# Side-chain changes in a minibinder against Motiliproteus LptA

A lone tyrosine is the only aromatic residue in the site examined here, a mostly β-strand surface of the lipopolysaccharide export protein LptA from Motiliproteus. Small hydrophobic and charged residues make up much of the rest.

Target sequence: MRQTSRCSRLIGSLCLSALMLASTAVQALPEDKEQPINIAADSAELDDGKRTAIYTGAVKLVQGTLELEADKLTLYADDKGDINRIVATGKPAHFQQQHQAGAPLTHGYGLTIEFEVLKDLLTLTEQAKLVRASDTFTGQQIKVNTNSNVIRAFSDESKPSSRVEMVIQPRSDKKDNSKEDNAQ

Starting 66-residue minibinder: EMTVTVRMSPERLERFLREIRRAAAEMGVTLKIVYNDDGTVTITFKGSKTQYLFYWLFSFMRRRSQ

Computed backbone of the complex, before any changes:
């Protein structure tokens, strides 16, 4: 009987369960959220009544592993003074962040980048591009739920040439090298 | 040289200006303050450490309940 198969399945299940827990627990935003925010810009406009801060001119925001570059950056605060929405615009705006410990940086591009903190929703709009390891997503708009890591990409239905494109690196199969024909 | 424009109630503005003058002095950053006709105040910062004042400005706004 396949005793080793049952043991392998049990060990695999525990490892998979641990990976699932780690995936839900390894959102980069919690640790980055605890780090100081450093913002550089040419000018800023703070409106206490609107609870907004607008930074303009070669804007760079750094918080932990999060780095954001834009021409303009708007921060919105709630009644308690906590940031609940971030909007960046540029040609393009760019962010990078380590989404998991040990993972390569995630890069995002768009003419507009918006993060809605309470929704865990990151939106890249217009000339949107997301690069995660060797995977690339492009479209008119890309939405990422930063808690579940679900990525959705959308085309601009009003433009015939607008397409969603995805380039995924094939996974190597170490167990079957002999099947690798020279289709390389 | 960097500029910041703020809009605040008179009470918070007085506290803000007092605290930003203190912070700028500690960092060796020179301030120029202009009161605008629309009720805003524009602050010009000169010095190599102005980026720390931008972060302080946002942190001050976040502490408005204090």
């Amino acid at each position: 009987m396949r005793q080793t198969s049952r043991c392998s399945r049990l060990i695999g299940s525990l490892c998979l369960s641990a990976l699932m827990l780690a995936s839900t627990a390894v959102q980069a935003l919690p640790e980055d959220k605890e780090q100081p925010i450093n913002i550089a810009a040419d000018s800023a406009e703070l409106d206490d009544g609107k609870r907004t801060a607008i930074y303009t001119g070669a804007v760079k925001l750094v918080q932990g592993t999060l780095e954001l570059e834009a021409d303009k950056l708007t921060l919105y605060a709630d009644d308690k003074g906590d940031i609940n929405r971030i909007v960046a615009t540029g040609k393009p705006a760019h962010f990078q962040q380590q989404h998991q410990a040990g993972a390569p940086l995630t890069h995002g591009y768009g003419l507009t980048i918006e993060f809605e903190v309470l929704k865990d929703l990151l939106t890249l709009t217009e000339q949107a591009k997301l690069v995660r390891a060797s995977d690339t997503f492009t479209g008119q708009q890309i939405k990422v739920n930063t808690n579940s890591n679900v990525i959705r990409a959308f085309s601009d239905e009003s433009k015939p040439s607008s397409r969603v494109e995805m380039v995924i690196q094939p996974r190597s199969d170490k167990k079957d090298n002999s099947k690798e024909d020279n289709a390389q | 040289e960097m500029t910041v424009t703020v809009r605040m109630s008179p009470e918070r503005l007085e506290r803000f200006l007092r605290e930003i003058r203190r912070a700028a002095a500690e960092m060796g950053v020179t301030l120029k303050i202009v009161y605008n006709d629309d009720g805003t105040v524009t602050i010009t910062f000169k010095g190599s450490k102005t980026q720390y004042l931008f972060y302080w400005l946002f942190s001050f706004m976040r502490r408005r309940s204090q």

All structures and outcomes were computed, and none was confirmed by experiment. Each candidate was built from the incumbent, the best design at that point, and compared with it.

## The binder's second helix and first strand

The first candidate carried M61D in the binder's second helix and R64H in the loop beyond it. The starting design could not be placed reliably on the target, so neither original residue had known contacts. Predicted affinity worsened. The candidate's placement was also uncertain, leaving no structural explanation.

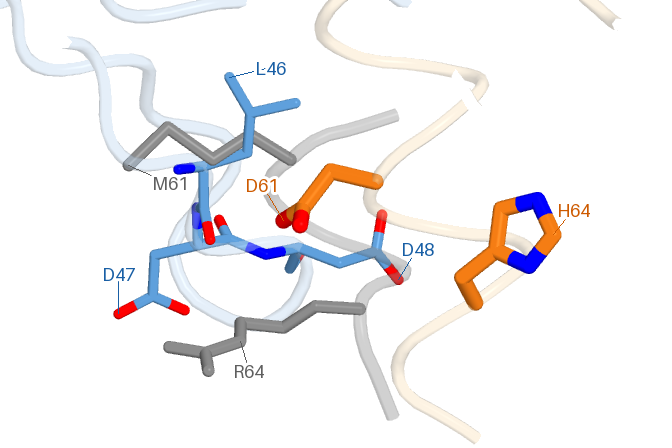
M61D and R64H near target L46, D47 and D48, with the old binder laid onto the new pose; old side chains are gray, new ones orange and target residues blue. In every panel, a dashed line is a polar contact in that particular model; the description keeps to bonds found in a majority of the models.

Y55V and M61N replaced two large side chains in the same helix, neither with assigned partners. Modelled binding dropped. Valine and asparagine both suit helices poorly, which may have contributed, but the binding mode remained unresolved.

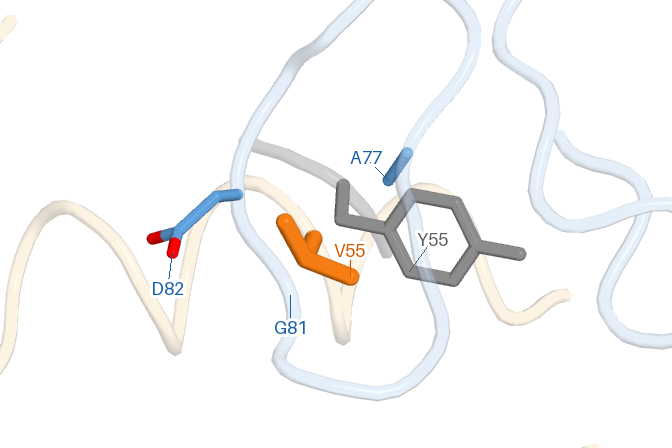
Y55V with target A77, G81 and D82, the old binder superposed on the new pose.

F54R and Y55W exchanged neighbouring aromatics on that helix, whose contacts were likewise unknown, for a cation and a larger ring. The candidate underperformed the incumbent in the prediction. No dependable arrangement emerged to show why.

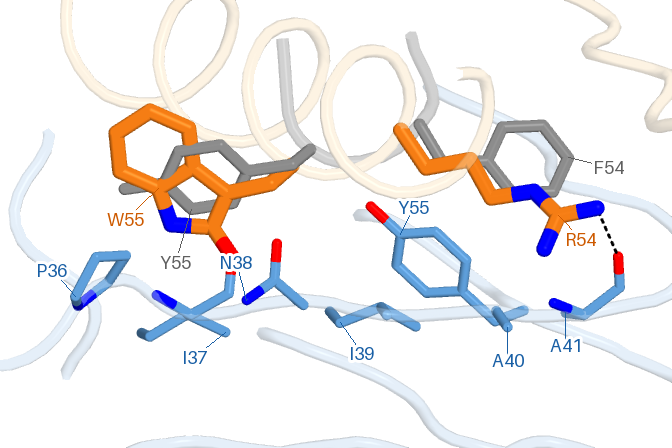
F54R and Y55W beside target P36 through A41 and the target's own Y55.

T3I in the first strand was paired with R62Q in the second helix, again at positions without established contacts. Predicted affinity was roughly maintained. The complex stayed ill defined, and the starting design was retained.

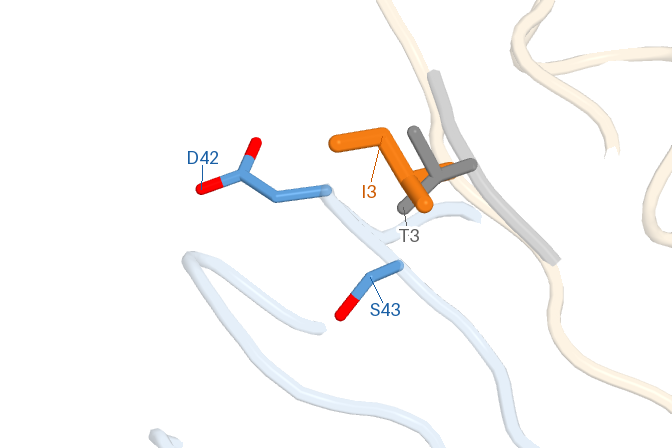
T3I next to target D42 and S43.

R7G removed a side chain from the first strand, while M61T shortened one in the helix; neither had identified partners. Computed binding fell. Glycine can loosen a strand and threonine can strain a helix, although no trustworthy model was available to support either idea.

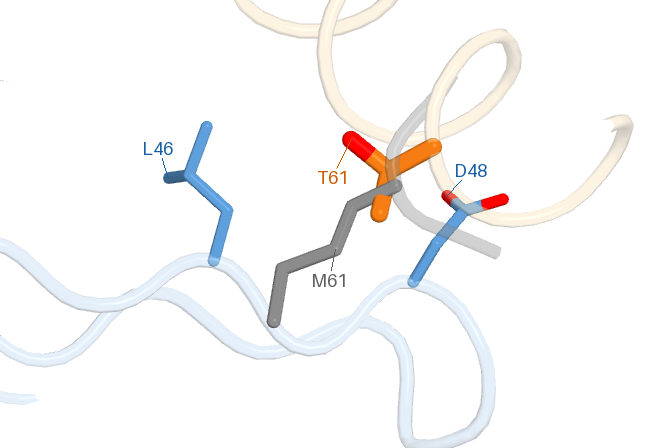
M61T near target L46 and D48, with the old binder overlaid on the new pose.

M2R in the strand and L57Y in the helix introduced more polar groups in place of hydrophobic residues with no known role. The candidate was predicted to bind less well than the incumbent. Its position on the target was too doubtful to interpret.

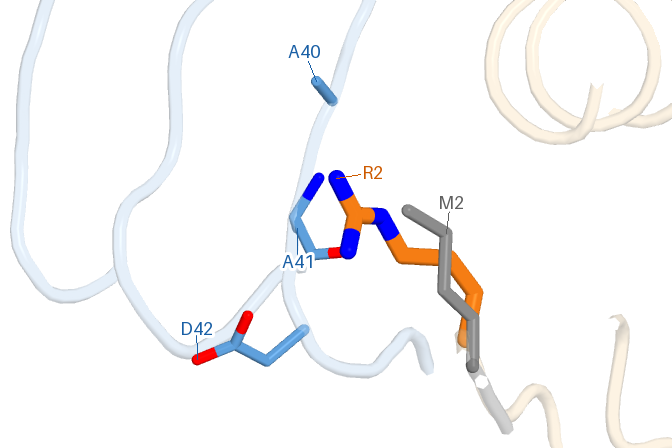
M2R alongside target A40, A41 and D42.

V6T added a hydroxyl to the strand, and R62K exchanged one cation for another in the helix. Contacts were undefined for both original residues. Expected affinity worsened, for reasons the still uncertain complex did not reveal.

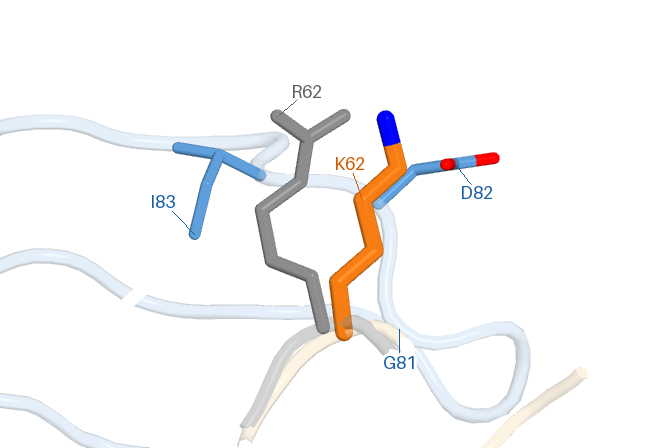
R62K near target G81, D82 and I83.

F54H and M61W placed rings capable of hydrogen bonding at two helix positions that had no assigned contacts. Modelled binding rose sharply, and the candidate became the incumbent. It now had a well-defined position on the target. H54 lay against target I39 and A40 and hydrogen-bonded to the I39 backbone. W61 nestled among target L46, R51, T52, A53, A77 and I83, with hydrogen bonds to the backbone of D47 and T52.

A large ring that combines nonpolar surface with a polar group plausibly suited this patch better than methionine, aspartate, asparagine or threonine. The gain could not, however, be divided between the two changes.

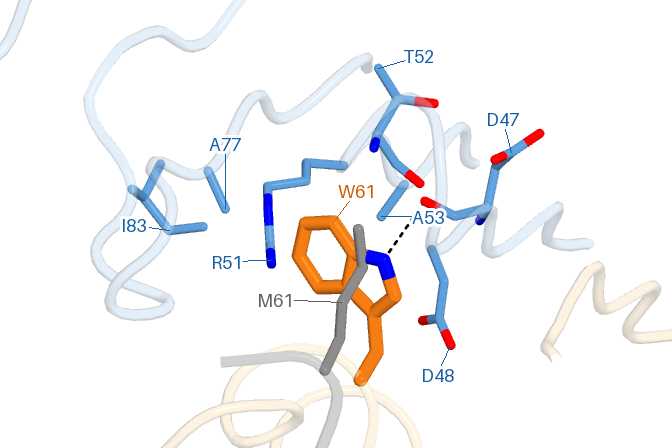
M61W among target D47, D48, R51, T52, A53, A77 and I83.

## The margins of the interface

M8F altered the loop after the binder's first strand, where methionine touched target D48. It came with Y55Q, at a helix position where the binder's tyrosine rested on target P36. The candidate outperformed the incumbent in predicted binding, and both changes were carried forward. F8 reached target L46 as well as D48, while Q55 hydrogen-bonded to the backbone of target I37. Either the added hydrophobic coverage or the new polar contact could have been responsible.

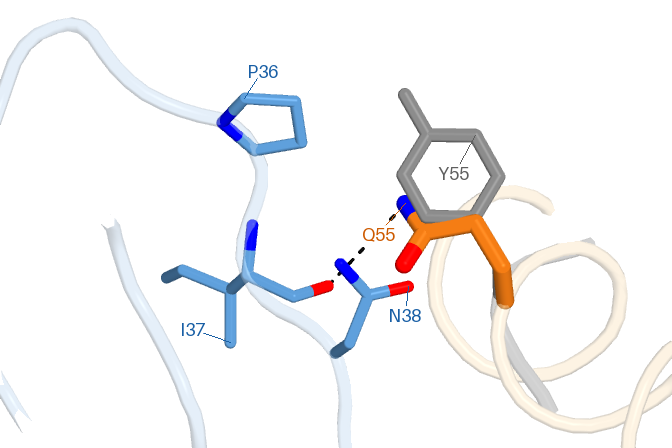
Y55Q beside target P36, I37 and N38.

L57G removed a helix side chain that only grazed target L46. R64F replaced an arginine that lay against target D79 and K80 and hydrogen-bonded to the D79 backbone. Predicted affinity worsened greatly. Neither new residue kept a stable contact. Binder W61 also lost its hydrogen bonds to target D47 and T52, and binder R62 lost its bond to the target G81 backbone. Glycine may have destabilized the helix, and phenylalanine probably matched the charged target loop poorly.

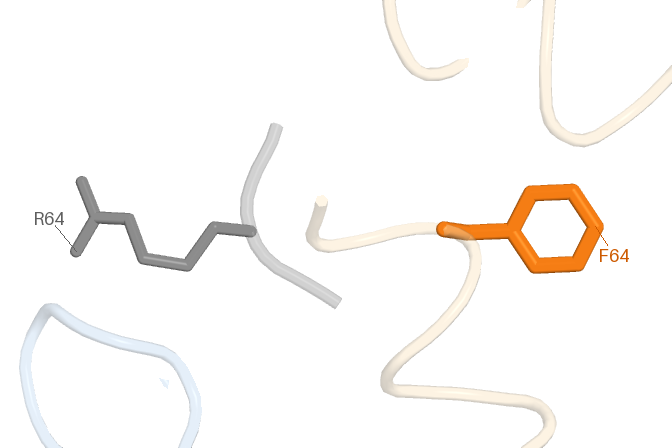
R64F with the old binder laid onto the new pose, where no target residue was near enough to draw.

## The hydrophobic patch and its rim

V4I enlarged a strand residue that contacted target A44 and L46. F58L removed a helix ring that sat against target I37, I39, L75 and I83. Computed binding dropped steeply. I4 touched only A44, and L58 only I37 and I83. Binder L57 settled against target L46 and W61 reached target L75, but the tryptophan's hydrogen bonds disappeared. Leucine may have been too small to span the patch, allowing the helix to shift, although V4I could also have contributed.

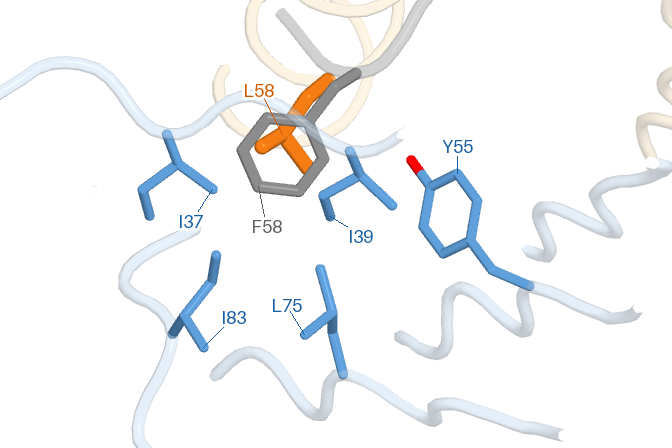
F58L among target I37, I39, Y55, L75 and I83.

M2H changed a strand residue that brushed target A41 and D42. W61I replaced the tryptophan that filled the space between target L46, A53, A77 and I83 and bonded to the nearby backbone. The candidate fell far short of the incumbent in the prediction. H2 gained a hydrogen bond to the A41 backbone and lay against D42, but I61 retained only L46. Binder H54 lost its packing against target I39, and R62 its bond to target G81. Losing the indole was the likelier cause, since isoleucine offers neither its breadth nor its hydrogen-bond donor.

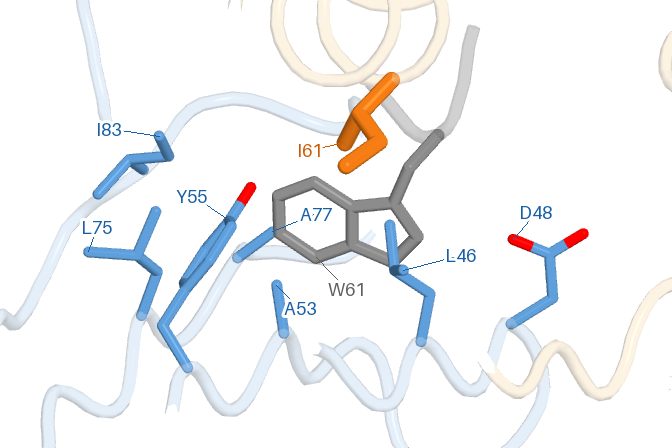
W61I with target L46, D48, A53, Y55, L75, A77 and I83.

R12K, in the binder's first helix, replaced an arginine that formed a salt bridge with target D48. R64K replaced the one that engaged target D79 and K80. Predicted affinity was essentially maintained, and the incumbent stayed. K12 still touched D48 but lost the salt bridge and approached the like-charged target R51, while K64 touched only K80. The specific arginine interactions therefore seemed dispensable, perhaps because water competes for polar groups at the rim.

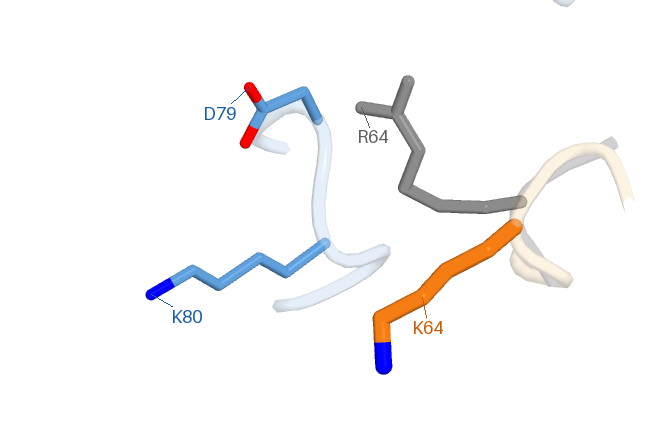
R64K near target D79 and K80, with the old binder superposed on the new pose.

F8L and F58M exchanged two phenylalanines for nonaromatic side chains. F8 had covered target L46 and D48, and F58 had spanned target I37, I39, L75 and I83. Modelled binding dropped heavily. L8 kept only D48, and M58 lay against target Y55 and L75, away from the isoleucines. W61 again reached L75 and lost its hydrogen bonds. The resemblance to the F58L candidate suggested that a ring at position 58 helped seat the helix, though the lost L46 contact may also have mattered.

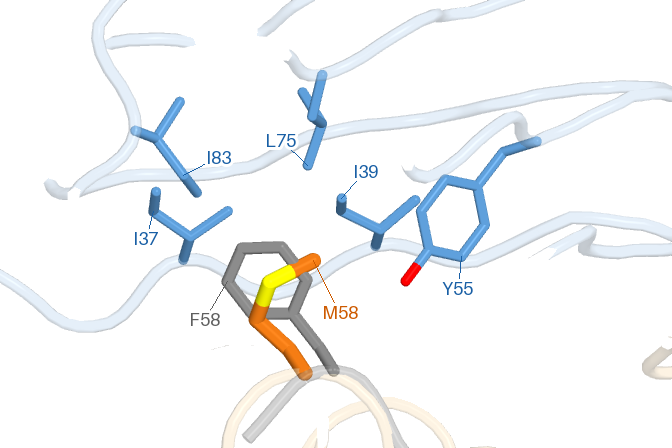
F58M among target I37, I39, Y55, L75 and I83.

## The paired strands

T3I returned, this time with L57A. Binder T3 paired with target D42 and A44 through backbone hydrogen bonds, and L57 made only glancing contact with target L46. The candidate outperformed the incumbent in computed binding and replaced it. I3 preserved the pairing, and A57 remained marginal to the interface. Binder M2 now packed against target A41 and Y55, and H54 hydrogen-bonded to that tyrosine. In exchange, H54 left target A40, F58 left target I83, and W61 lost its bond to target T52.

The contacts did not single out a cause. Isoleucine favors strands and alanine, unlike glycine, favors helices, so either change may have steadied the binder.

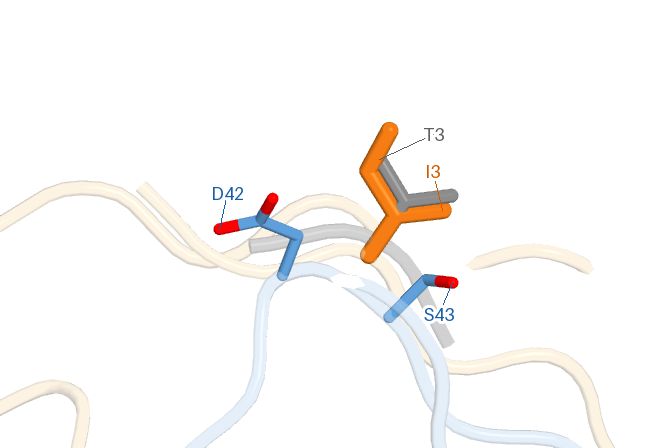
T3I beside target D42 and S43.

V4I was combined with R7A in the same strand. V4 touched target L46, while R7 paired with the backbone of target L46 and D48 and formed a salt bridge with D47. Predicted affinity was about unchanged, so neither change was kept. I4 still touched L46, and A7 retained the pairing and contact with D47 without the salt bridge. Backbone pairing thus appeared more important than charge here. The tolerance of V4I also pointed toward F58L as the cause of the earlier decline, although the backgrounds differed.

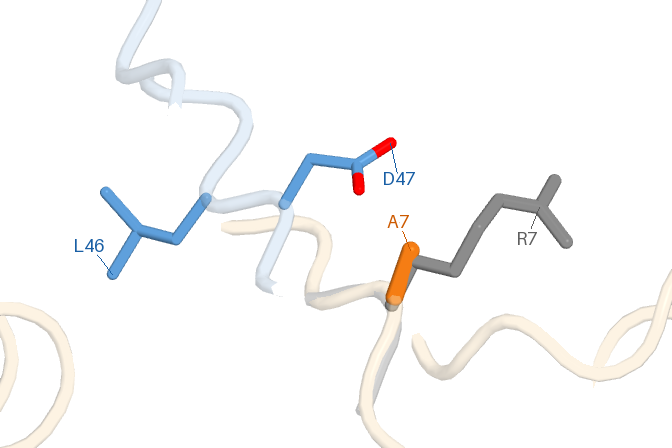
R7A next to target L46 and D47.

## The complete interface

The best design carried T3I, M8F, F54H, Y55Q, L57A and M61W. Its interface was modelled with confidence, and its predicted binding far exceeded that of the start.

Final sequence: EMIVTVRFSPERLERFLREIRRAAAEMGVTLKIVYNDDGTVTITFKGSKTQYLHQWAFSFWRRRSQ

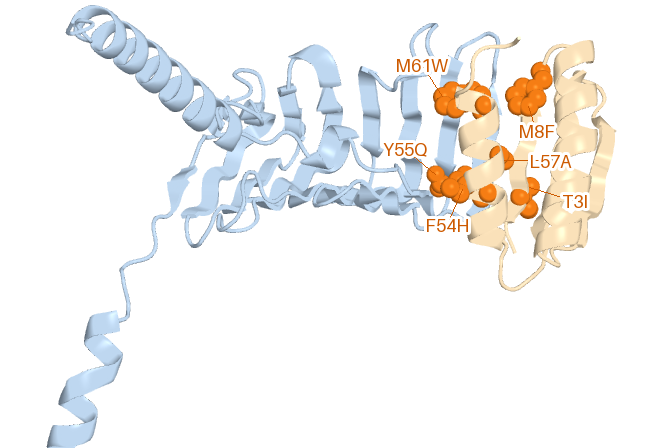
The final complex, with the target in pale blue, the binder in pale orange and side chains that differ from the start as orange spheres.

The predictions favored a binder strand that paired, through positions 3, 5 and 7, with the backbone of target D42, A44, L46 and D48. Hydrophobic V4, V6 and F8 on the binder covered target L46. On the adjoining helix, the predictions favored tryptophan at 61 for the patch around target L46, A53, A77 and I83, and phenylalanine at 58 against target I37, I39 and L75. Histidine at 54 and glutamine at 55 supplied hydrogen bonds to the backbone of target I39 and I37, while alanine sufficed at 57.

Salt bridges from binder positions 7 and 12 appeared optional, and position 64 accepted arginine or lysine. Because changes came in pairs, individual preferences remained inferences. The modelled outcomes argued most strongly against replacing the aromatic rings at 58 and 61 with nonaromatic side chains, and against combining glycine at 57 with phenylalanine at 64.